# Reading side-chain changes in a minibinder against a Thioclava McjB-domain protein

Target sequence: MRWRRPILHDARLLFEALVTVVRVRIDLWRHRHDALRKIVVSNAARFPEPKAADRGTLAEISWAVAAAARLVPQATCLTQATSGQLLLARRGIDSTVRLSLPMGGDEFRPHAWLMSDNIIVLGGTRAEFARHTLLKNMTAFSQGEARP

Starting binder sequence: MSEKERRRPDKQSLEFLYVALMDSVEFGDSEAFLKELARNIYRIGKRLGMKNSEVIRNLKSAKAQEIYRKVVEEEEQ

The two are predicted to dock like this:
Amino acid sequence: MRWRRPILHDARLLFEALVTVVRVRIDLWRHRHDALRKIVVSNAARFPEPKAADRGTLAEISWAVAAAARLVPQATCLTQATSGQLLLARRGIDSTVRLSLPMGGDEFRPHAWLMSDNIIVLGGTRAEFARHTLLKNMTAFSQGEARP
Amino acid sequence: MSEKERRRPDKQSLEFLYVALMDSVEFGDSEAFLKELARNIYRIGKRLGMKNSEVIRNLKSAKAQEIYRKVVEEEEQ
Repeated sequence: MRWRRPILHDARLLFEALVTVVRVRIDLWRHRHDALRKIVVSNAARFPEPKAADRGTLAEISWAVAAAARLVPQATCLTQATSGQLLLARRGIDSTVRLSLPMGGDEFRPHAWLMSDNIIVLGGTRAEFARHTLLKNMTAFSQGEARP
Repeated sequence: MSEKERRRPDKQSLEFLYVALMDSVEFGDSEAFLKELARNIYRIGKRLGMKNSEVIRNLKSAKAQEIYRKVVEEEEQ
């Protein structure tokens, strides 16, 4: 009943997230990792500098991606983190997809996180994050500018 | 089933490794690190029944392909 305006906003955001998750899933399935990186960087490049991360916006993106991912087969942590990064890049908010390995594991089982302003947007809890070691960081801003 | 459960995590790990290797060649990480990523790609690919030519086609970078070929030579000698 008091959801009319938030419901329309949430529905638009969820639809955007769903389209994004589907696109990311398809590009990963087709081995087009280069295309995904270019799209993230090009969206960020529309902004001369990153906007301040707003915790409300980060929470909305996190919710929308997680909800959309439940509708998309195999939309696991890498798909979700990449999708969230693209949504944030469209809004001019910097973020990092962080790939990590669990400490003490016998098998190579990496996990993906989305971070913005030192906040875990997607991937799990801070306690879980503490049990992983860094493999790679992939940021949205500055990566396409000065590479020789 | 059990095989299906085994293959899904392996496919997910391979997806991560492709992304990690492709990013690492761009930033000039050490050859030792690049080879370690490529060795994991090789081992998981073999577990999934993939041919080396299939893996090479999936690596969309000449440098990544070169590193993978070096690893194949080392592993298959």

The target is a microcin J25-processing protein McjB C-terminal domain-containing protein from Thioclava, and the binder is a helical, 77-residue minibinder. The site combines hydrophobic target residues, including Leu78, Leu99, Phe108, Pro110, Leu135 and Met138, with charged ones such as Arg25, Glu107, Arg109 and Lys136. The binder's first helix makes most of the contacts, with help from helices 2 and 3.

All structures and outcomes here are computed rather than measured, so treat them as plausible but unverified predictions. Each candidate is built on the running best, initially the starting binder, and compared with it.

## 1. D23P

Carrying D23P, the binder is predicted to attach to the target less firmly. Binder Asp23, in helix 1, lies against target Lys136 and Met138 and forms a salt bridge with the lysine. Proline keeps only the methionine contact. Losing the charge pair probably hurts, and proline also lacks the backbone NH that a helix needs for hydrogen bonding. The start remains the running best.

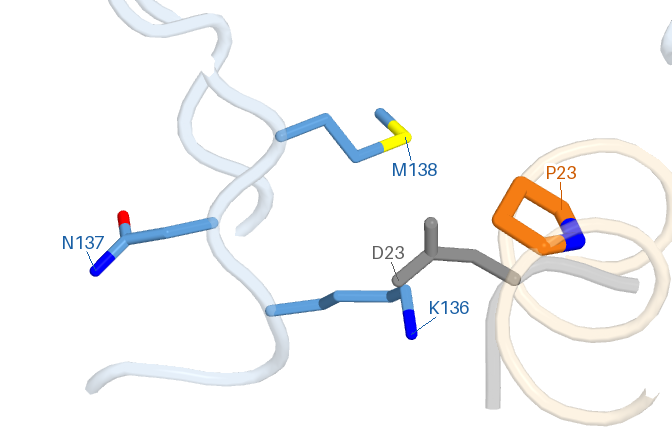
D23P beside target Lys136 and Met138, with the old side chain in gray, the new one in orange and target residues in blue. Dashes in these pictures mark polar contacts in a single prediction; the text counts only contacts that most of the models share.

## 2. D23S and F27W

As far as predicted binding goes, D23S with F27W is detrimental. Binder Ser23 still touches target Lys136 and Met138 but cannot form the salt bridge. Further along helix 1, Phe27 only grazes the target, whereas Trp27 rests against target Lys136 and Ala146. Binder Val19 also gains contact with target Leu99. The extra packing may fail to repay the lost charge pair, though the mutations aren't separated here. Neither is kept.

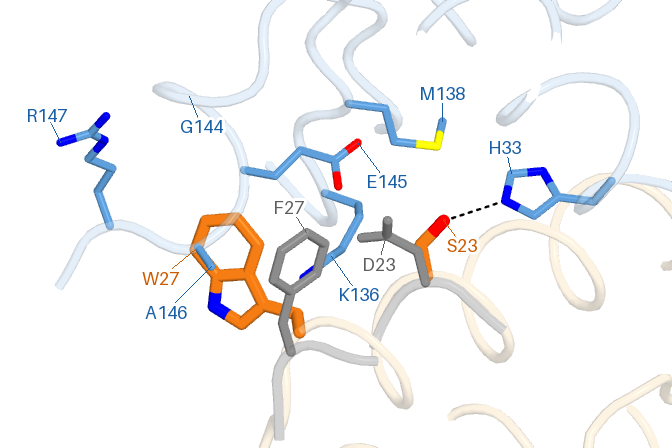
D23S and F27W near target Lys136, Met138 and Ala146.

## 3. A20L and D23L

For the A20L and D23L variant, we'd expect weaker binding than the running best's. In helix 1, the binder's small Ala20 hardly reaches the target, while Leu20 meets target Leu99, Phe108 and Leu135, a reasonable hydrophobic match. Binder Leu23, however, keeps only target Met138, and Phe27 now leans on the target's Lys136 instead. The missing salt bridge is again a likely cost. The pair is dropped.

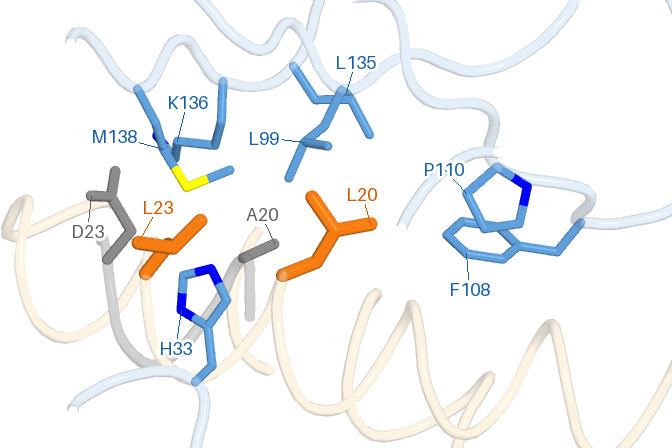
A20L and D23L with target Leu99, Phe108, Leu135, Lys136 and Met138.

## 4. R6Y and F33V

Next up is R6Y with F33V. Predicted call: reduces binding. Binder Arg6 in helix 1 pairs with target Glu107, despite sitting near the target's positive Arg109, and binder Phe33 in helix 2 covers target Leu135. Neither replacement holds a lasting contact, and the salt bridge from binder Asp10 to target Arg109 disappears too. Either mutation could be responsible, and neither carries forward.

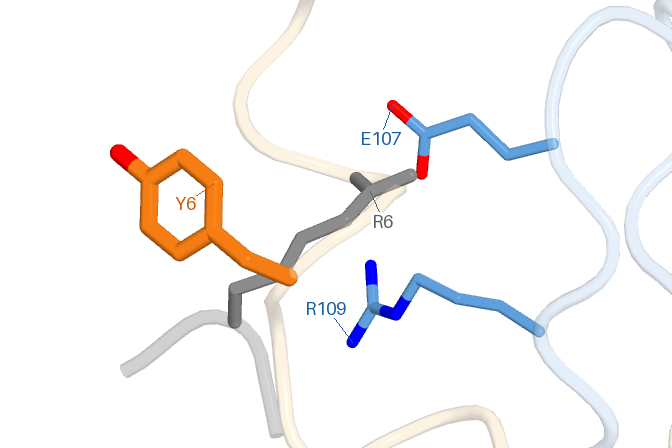
R6Y near target Glu107 and Arg109.

## 5. L17W and V19T

With L17W and V19T, the binder is expected to attach far less firmly. Both positions are in helix 1, where Leu17 contacts target Phe108 and Val19 contacts target His33 and Met138. The variant cannot be placed reliably on the target, so its contacts are unknown. Tryptophan may be too bulky, or threonine's hydroxyl may suit a partly greasy surface poorly. The running best is unchanged.

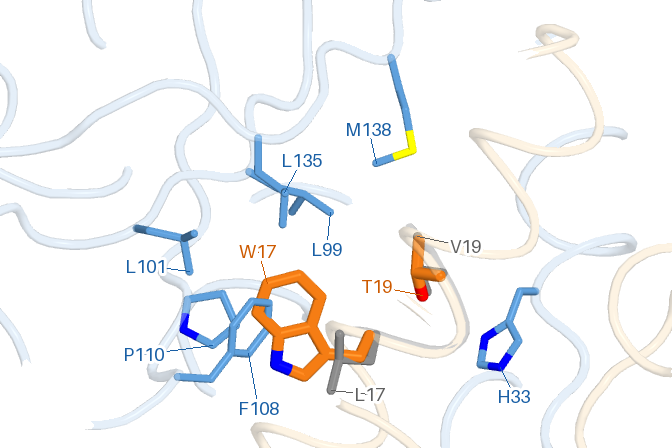
L17W and V19T, laid onto the earlier design's pose, with target His33, Phe108 and Met138.

## 6. S13M and S24D

For modelled binding, S13M with S24D is strongly detrimental. Binder Ser13 in helix 1 hydrogen-bonds to the target's Phe108 backbone and Arg109, and tucks against its Pro110. Ser24, later in that helix, only brushes target Lys136. No trustworthy bound arrangement emerges for the variant. A plausible reading is that methionine removes a useful hydroxyl and crowds the target loop, but S24D may contribute. Both are discarded.

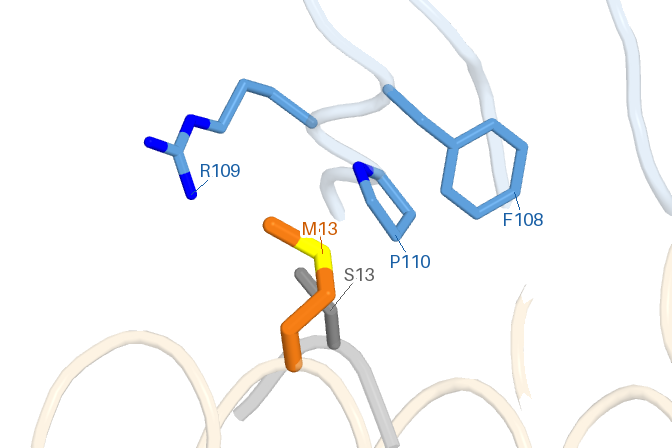
S13M beside target Phe108, Arg109 and Pro110.

## 7. P9L

For the P9L variant, we'd expect binding to be stronger than the running best's. Binder Pro9 in helix 1 sits against target Arg109. Leucine preserves that contact and adds a backbone hydrogen bond to the same arginine. Replacing proline restores a backbone NH and relaxes the local geometry, which may let the helix settle better against the target loop. This candidate becomes the running best.

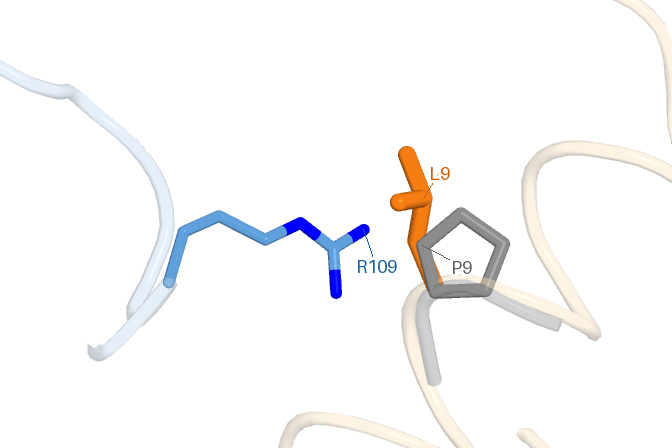
P9L next to target Arg109.

## 8. S24E and G28Y

Now take S24E with G28Y. Predicted call: greatly reduces binding. In the running best, binder Ser24 hydrogen-bonds to target Lys136. Glu24 makes a salt bridge there instead, but the binder loses both Asp29's bridge to that lysine and Ser13's hydrogen bond to target Arg109.

Binder position 28, in the loop after helix 1, has no persistent target contact as either residue. The acids may compete for one lysine, or the loop may need glycine's backbone freedom. Neither mutation is kept.

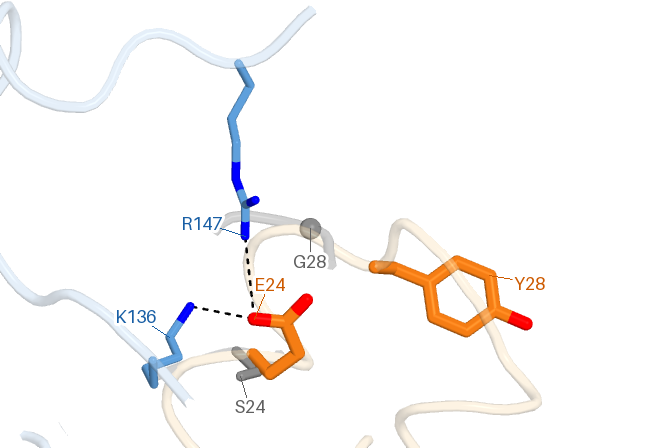
S24E and G28Y with target Lys136 and Arg147.

## 9. E26A and F27D

Carrying E26A and F27D, the binder is predicted to hold the target more firmly. At the end of helix 1, Phe27 only skims target Arg37 and Arg147 in the running best. Asp27 forms a salt bridge with target Lys136, while binder Ser24 gives up its hydrogen bond to it.

Binder position 26 makes no steady contact before or after. The new charge pair is the tempting explanation, but alanine could also help by stabilizing the helix or reducing local negative charge. Both mutations join P9L in the running best.

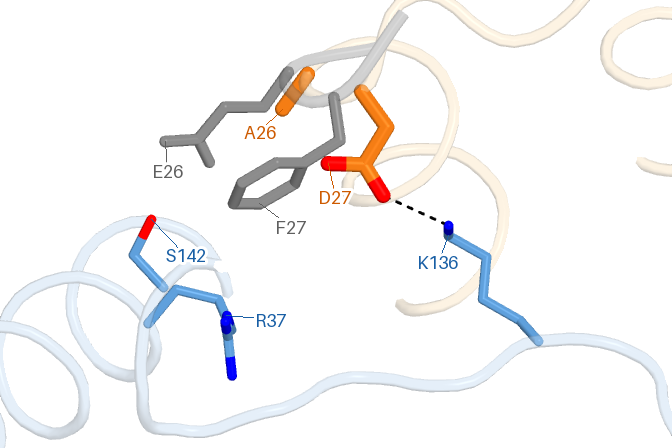
E26A and F27D near target Arg37, Lys136 and Ser142.

## 10. E15K and D23T

As far as computed binding goes, E15K with D23T is highly detrimental. Binder Glu15 in helix 1 pairs with target Arg25 and lies against target Leu28. Lysine loses both and merely grazes target Leu78. Binder Thr23 stays against target Lys136 and Met138, without the salt bridge. Losing charge pairs at separate points along the helix probably explains the drop. The running best stands.

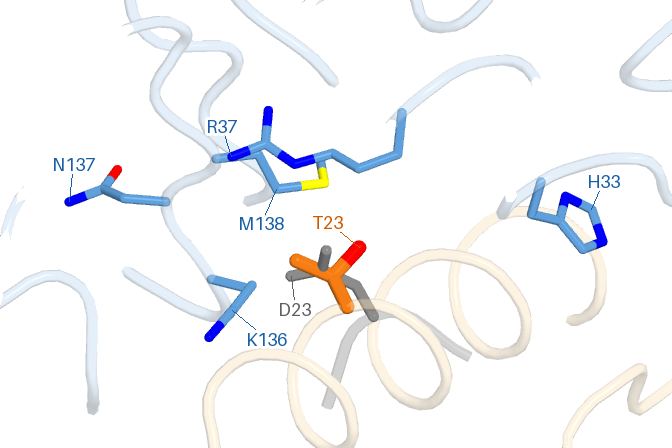
D23T with target Arg37, Lys136 and Met138.

## 11. M22S and N40V

For the M22S and N40V variant, we'd expect binding on par with the running best's. Binder Met22 in helix 1 scarcely reaches target His33, and serine is similarly peripheral. In helix 2, binder Asn40 and its valine replacement both contact target Phe108, suggesting that the amide isn't essential. The mutations are not carried forward.

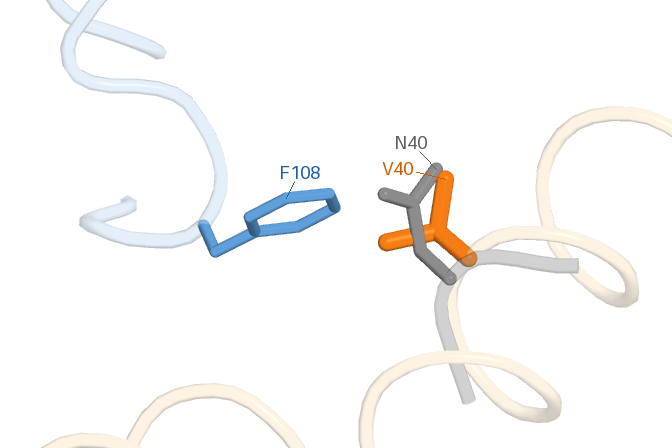
N40V beside target Phe108.

## 12. D29S and E54Y

Consider D29S with E54Y. Predicted call: does little or nothing to binding. Replacing the binder's loop residue Asp29 with serine removes a salt bridge to target Lys136, while position 54 in helix 3 has no lasting target contact either way. Binder Asp23 and Asp27 still pair with that lysine, which may make Asp29 dispensable. The running best stays as it is.

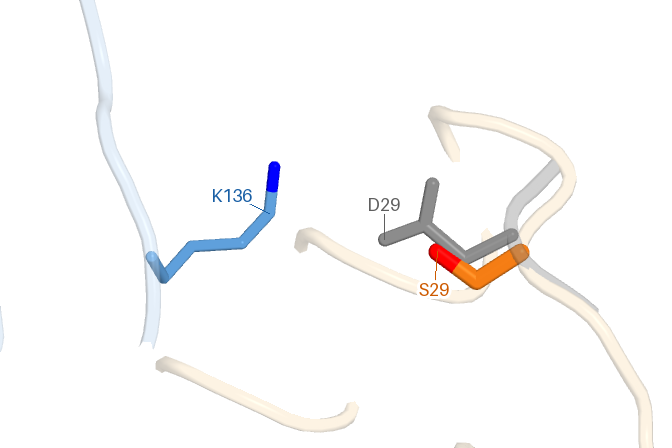
D29S near target Lys136.

## 13. A20M and E36F

With A20M and E36F, the binder is expected to attach more firmly. Where binder Ala20 hardly reached, Met20 spreads across target Leu99, Phe108, Pro110, Leu135 and Lys136. In helix 2, Glu36 had no stable partner on the target, whereas Phe36 meets target Phe108. Binder Arg47 also gains a salt bridge with target Glu107, although binder Ser13 slips off target Pro110.

A flexible hydrophobic chain and an aromatic ring plausibly cover this nonpolar patch better, but their contributions can't be separated. Both enter the running best.

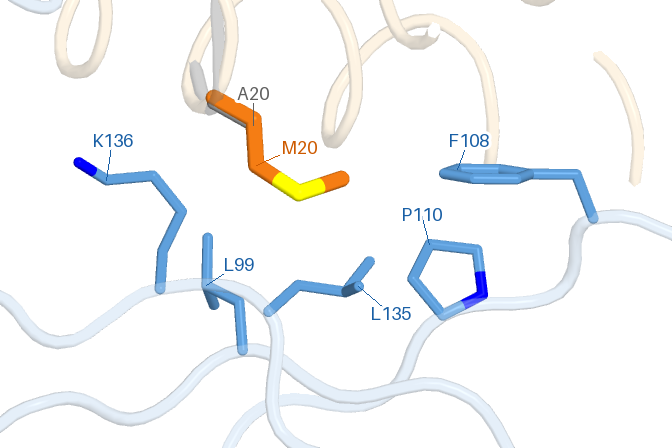
A20M among target Leu99, Phe108, Pro110, Leu135 and Lys136.

## 14. E15K

For predicted binding, E15K alone is strongly detrimental. The binder again loses its salt bridge to target Arg25 and its contact with target Leu28, and Lys15 only brushes target Trp29 and Leu78. Binder Met20 and Phe33 lose some packing too, and a new bridge from binder Asp23 to target Arg37 evidently doesn't compensate. The charge reversal is costly even without D23T, probably because it turns attraction to the target's Arg25 into repulsion. It is rejected.

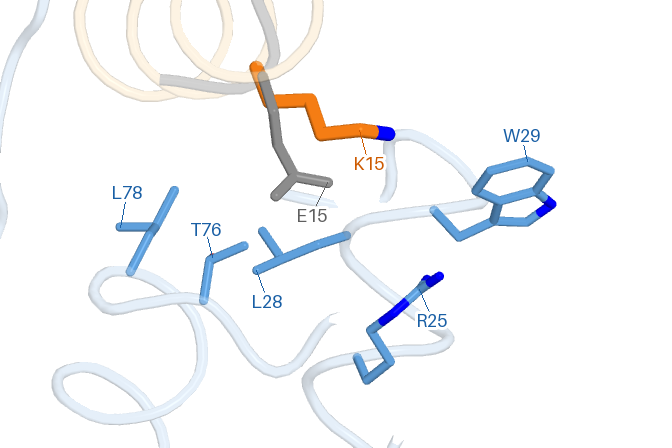
E15K with target Arg25, Leu28, Trp29 and Leu78.

## 15. N58E

For the N58E variant, we'd expect weaker binding than the running best's. Binder Asn58 in helix 3 touches and hydrogen-bonds to target His31, and glutamate does the same, so the local contacts don't explain the result. Elsewhere, binder Met20 and Phe33 lose contact with target Lys136, possibly reflecting a small shift in docking. Asparagine stays.

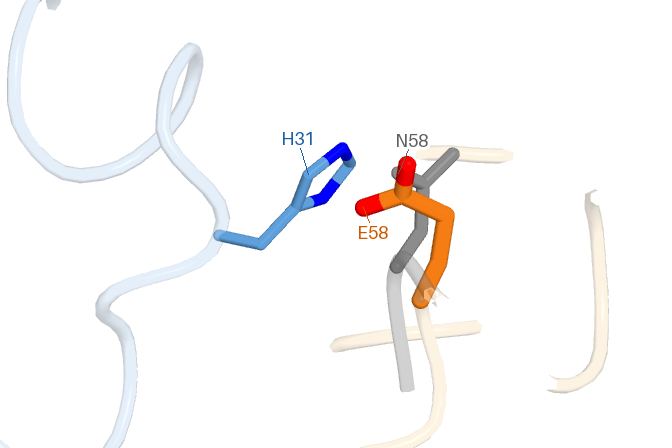
N58E beside target His31.

## 16. F16N and R47Y

Now look at F16N with R47Y. Predicted call: leaves binding about the same. Binder Phe16 in helix 1 nestles among target Cys77, Leu78, Leu99, Pro110, His111 and Ala112. Asparagine retains the leucine and proline contacts and adds a hydrogen bond to that proline's backbone. In helix 2, Tyr47 gives up Arg47's bridge to target Glu107 but also removes a positive charge near target Arg109.

Other contacts rearrange, including a new bridge from binder Asp23 to target Arg37. Gains may offset losses, so we can't call either mutation neutral alone. Neither is adopted.

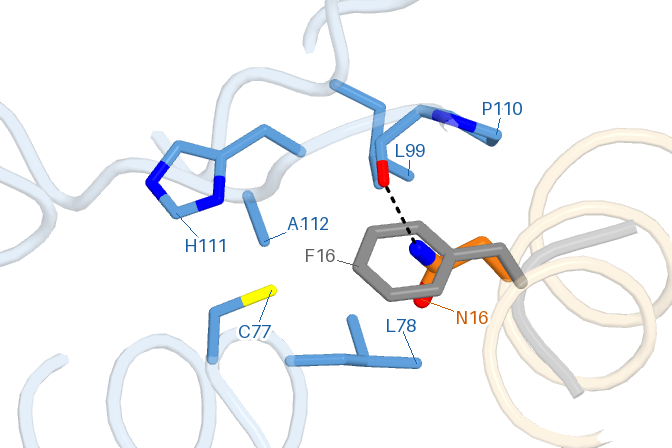
F16N among target Cys77, Leu78, Leu99, Pro110, His111 and Ala112.

## The overall best design

Candidate 13 is the overall best, carrying P9L, A20M, E26A, F27D and E36F. Its predicted binding is far better than the start's, and its interface is modelled with confidence.

Final binder sequence: MSEKERRRLDKQSLEFLYVMLMDSVADGDSEAFLKFLARNIYRIGKRLGMKNSEVIRNLKSAKAQEIYRKVVEEEEQ

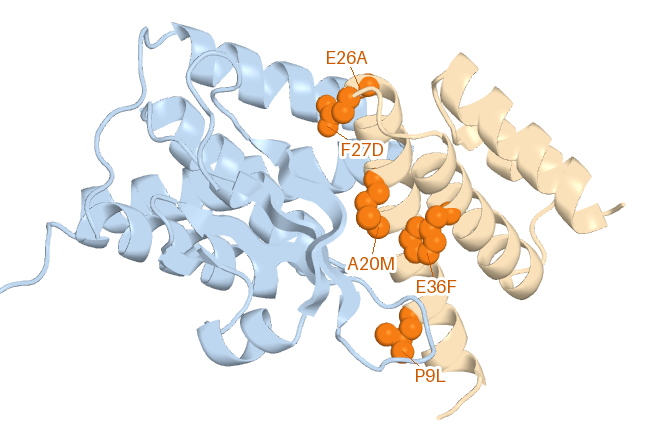
The whole final complex, with the target in pale blue, the binder in pale orange and side chains that differ from the start as orange spheres.

## What this target wants from a binder

The predictions favor a first helix with a hydrophobic face and well-placed acids. Binder Glu15 against target Arg25 has the clearest support. Every candidate replacing binder Asp23 also fares worse, and Asp27 is part of a favored pair. Both engage target Lys136, where binder Asp29 appears optional once they are present.

For the target's nonpolar surface, the favored binder combines Met20 and Phe36 with the existing Leu17, Val19 and Phe33, although this evidence comes from paired mutations. Binder Phe16 packs broadly, yet asparagine is tolerated there alongside R47Y. Against the target's Glu107 to Pro110 loop, the predictions favor leucine over proline at binder position 9, and probably arginine at 6 and a small hydrogen-bonding serine at 13. At binder position 58, they prefer asparagine to glutamate.

The predictions argue against a positive charge at binder position 15 and against losing the acid at 23. Bulkier residues at 13, 17 or 28, threonine at 19 and acids at 24 also deserve caution, since each appears only in pairs predicted to bind much more weakly.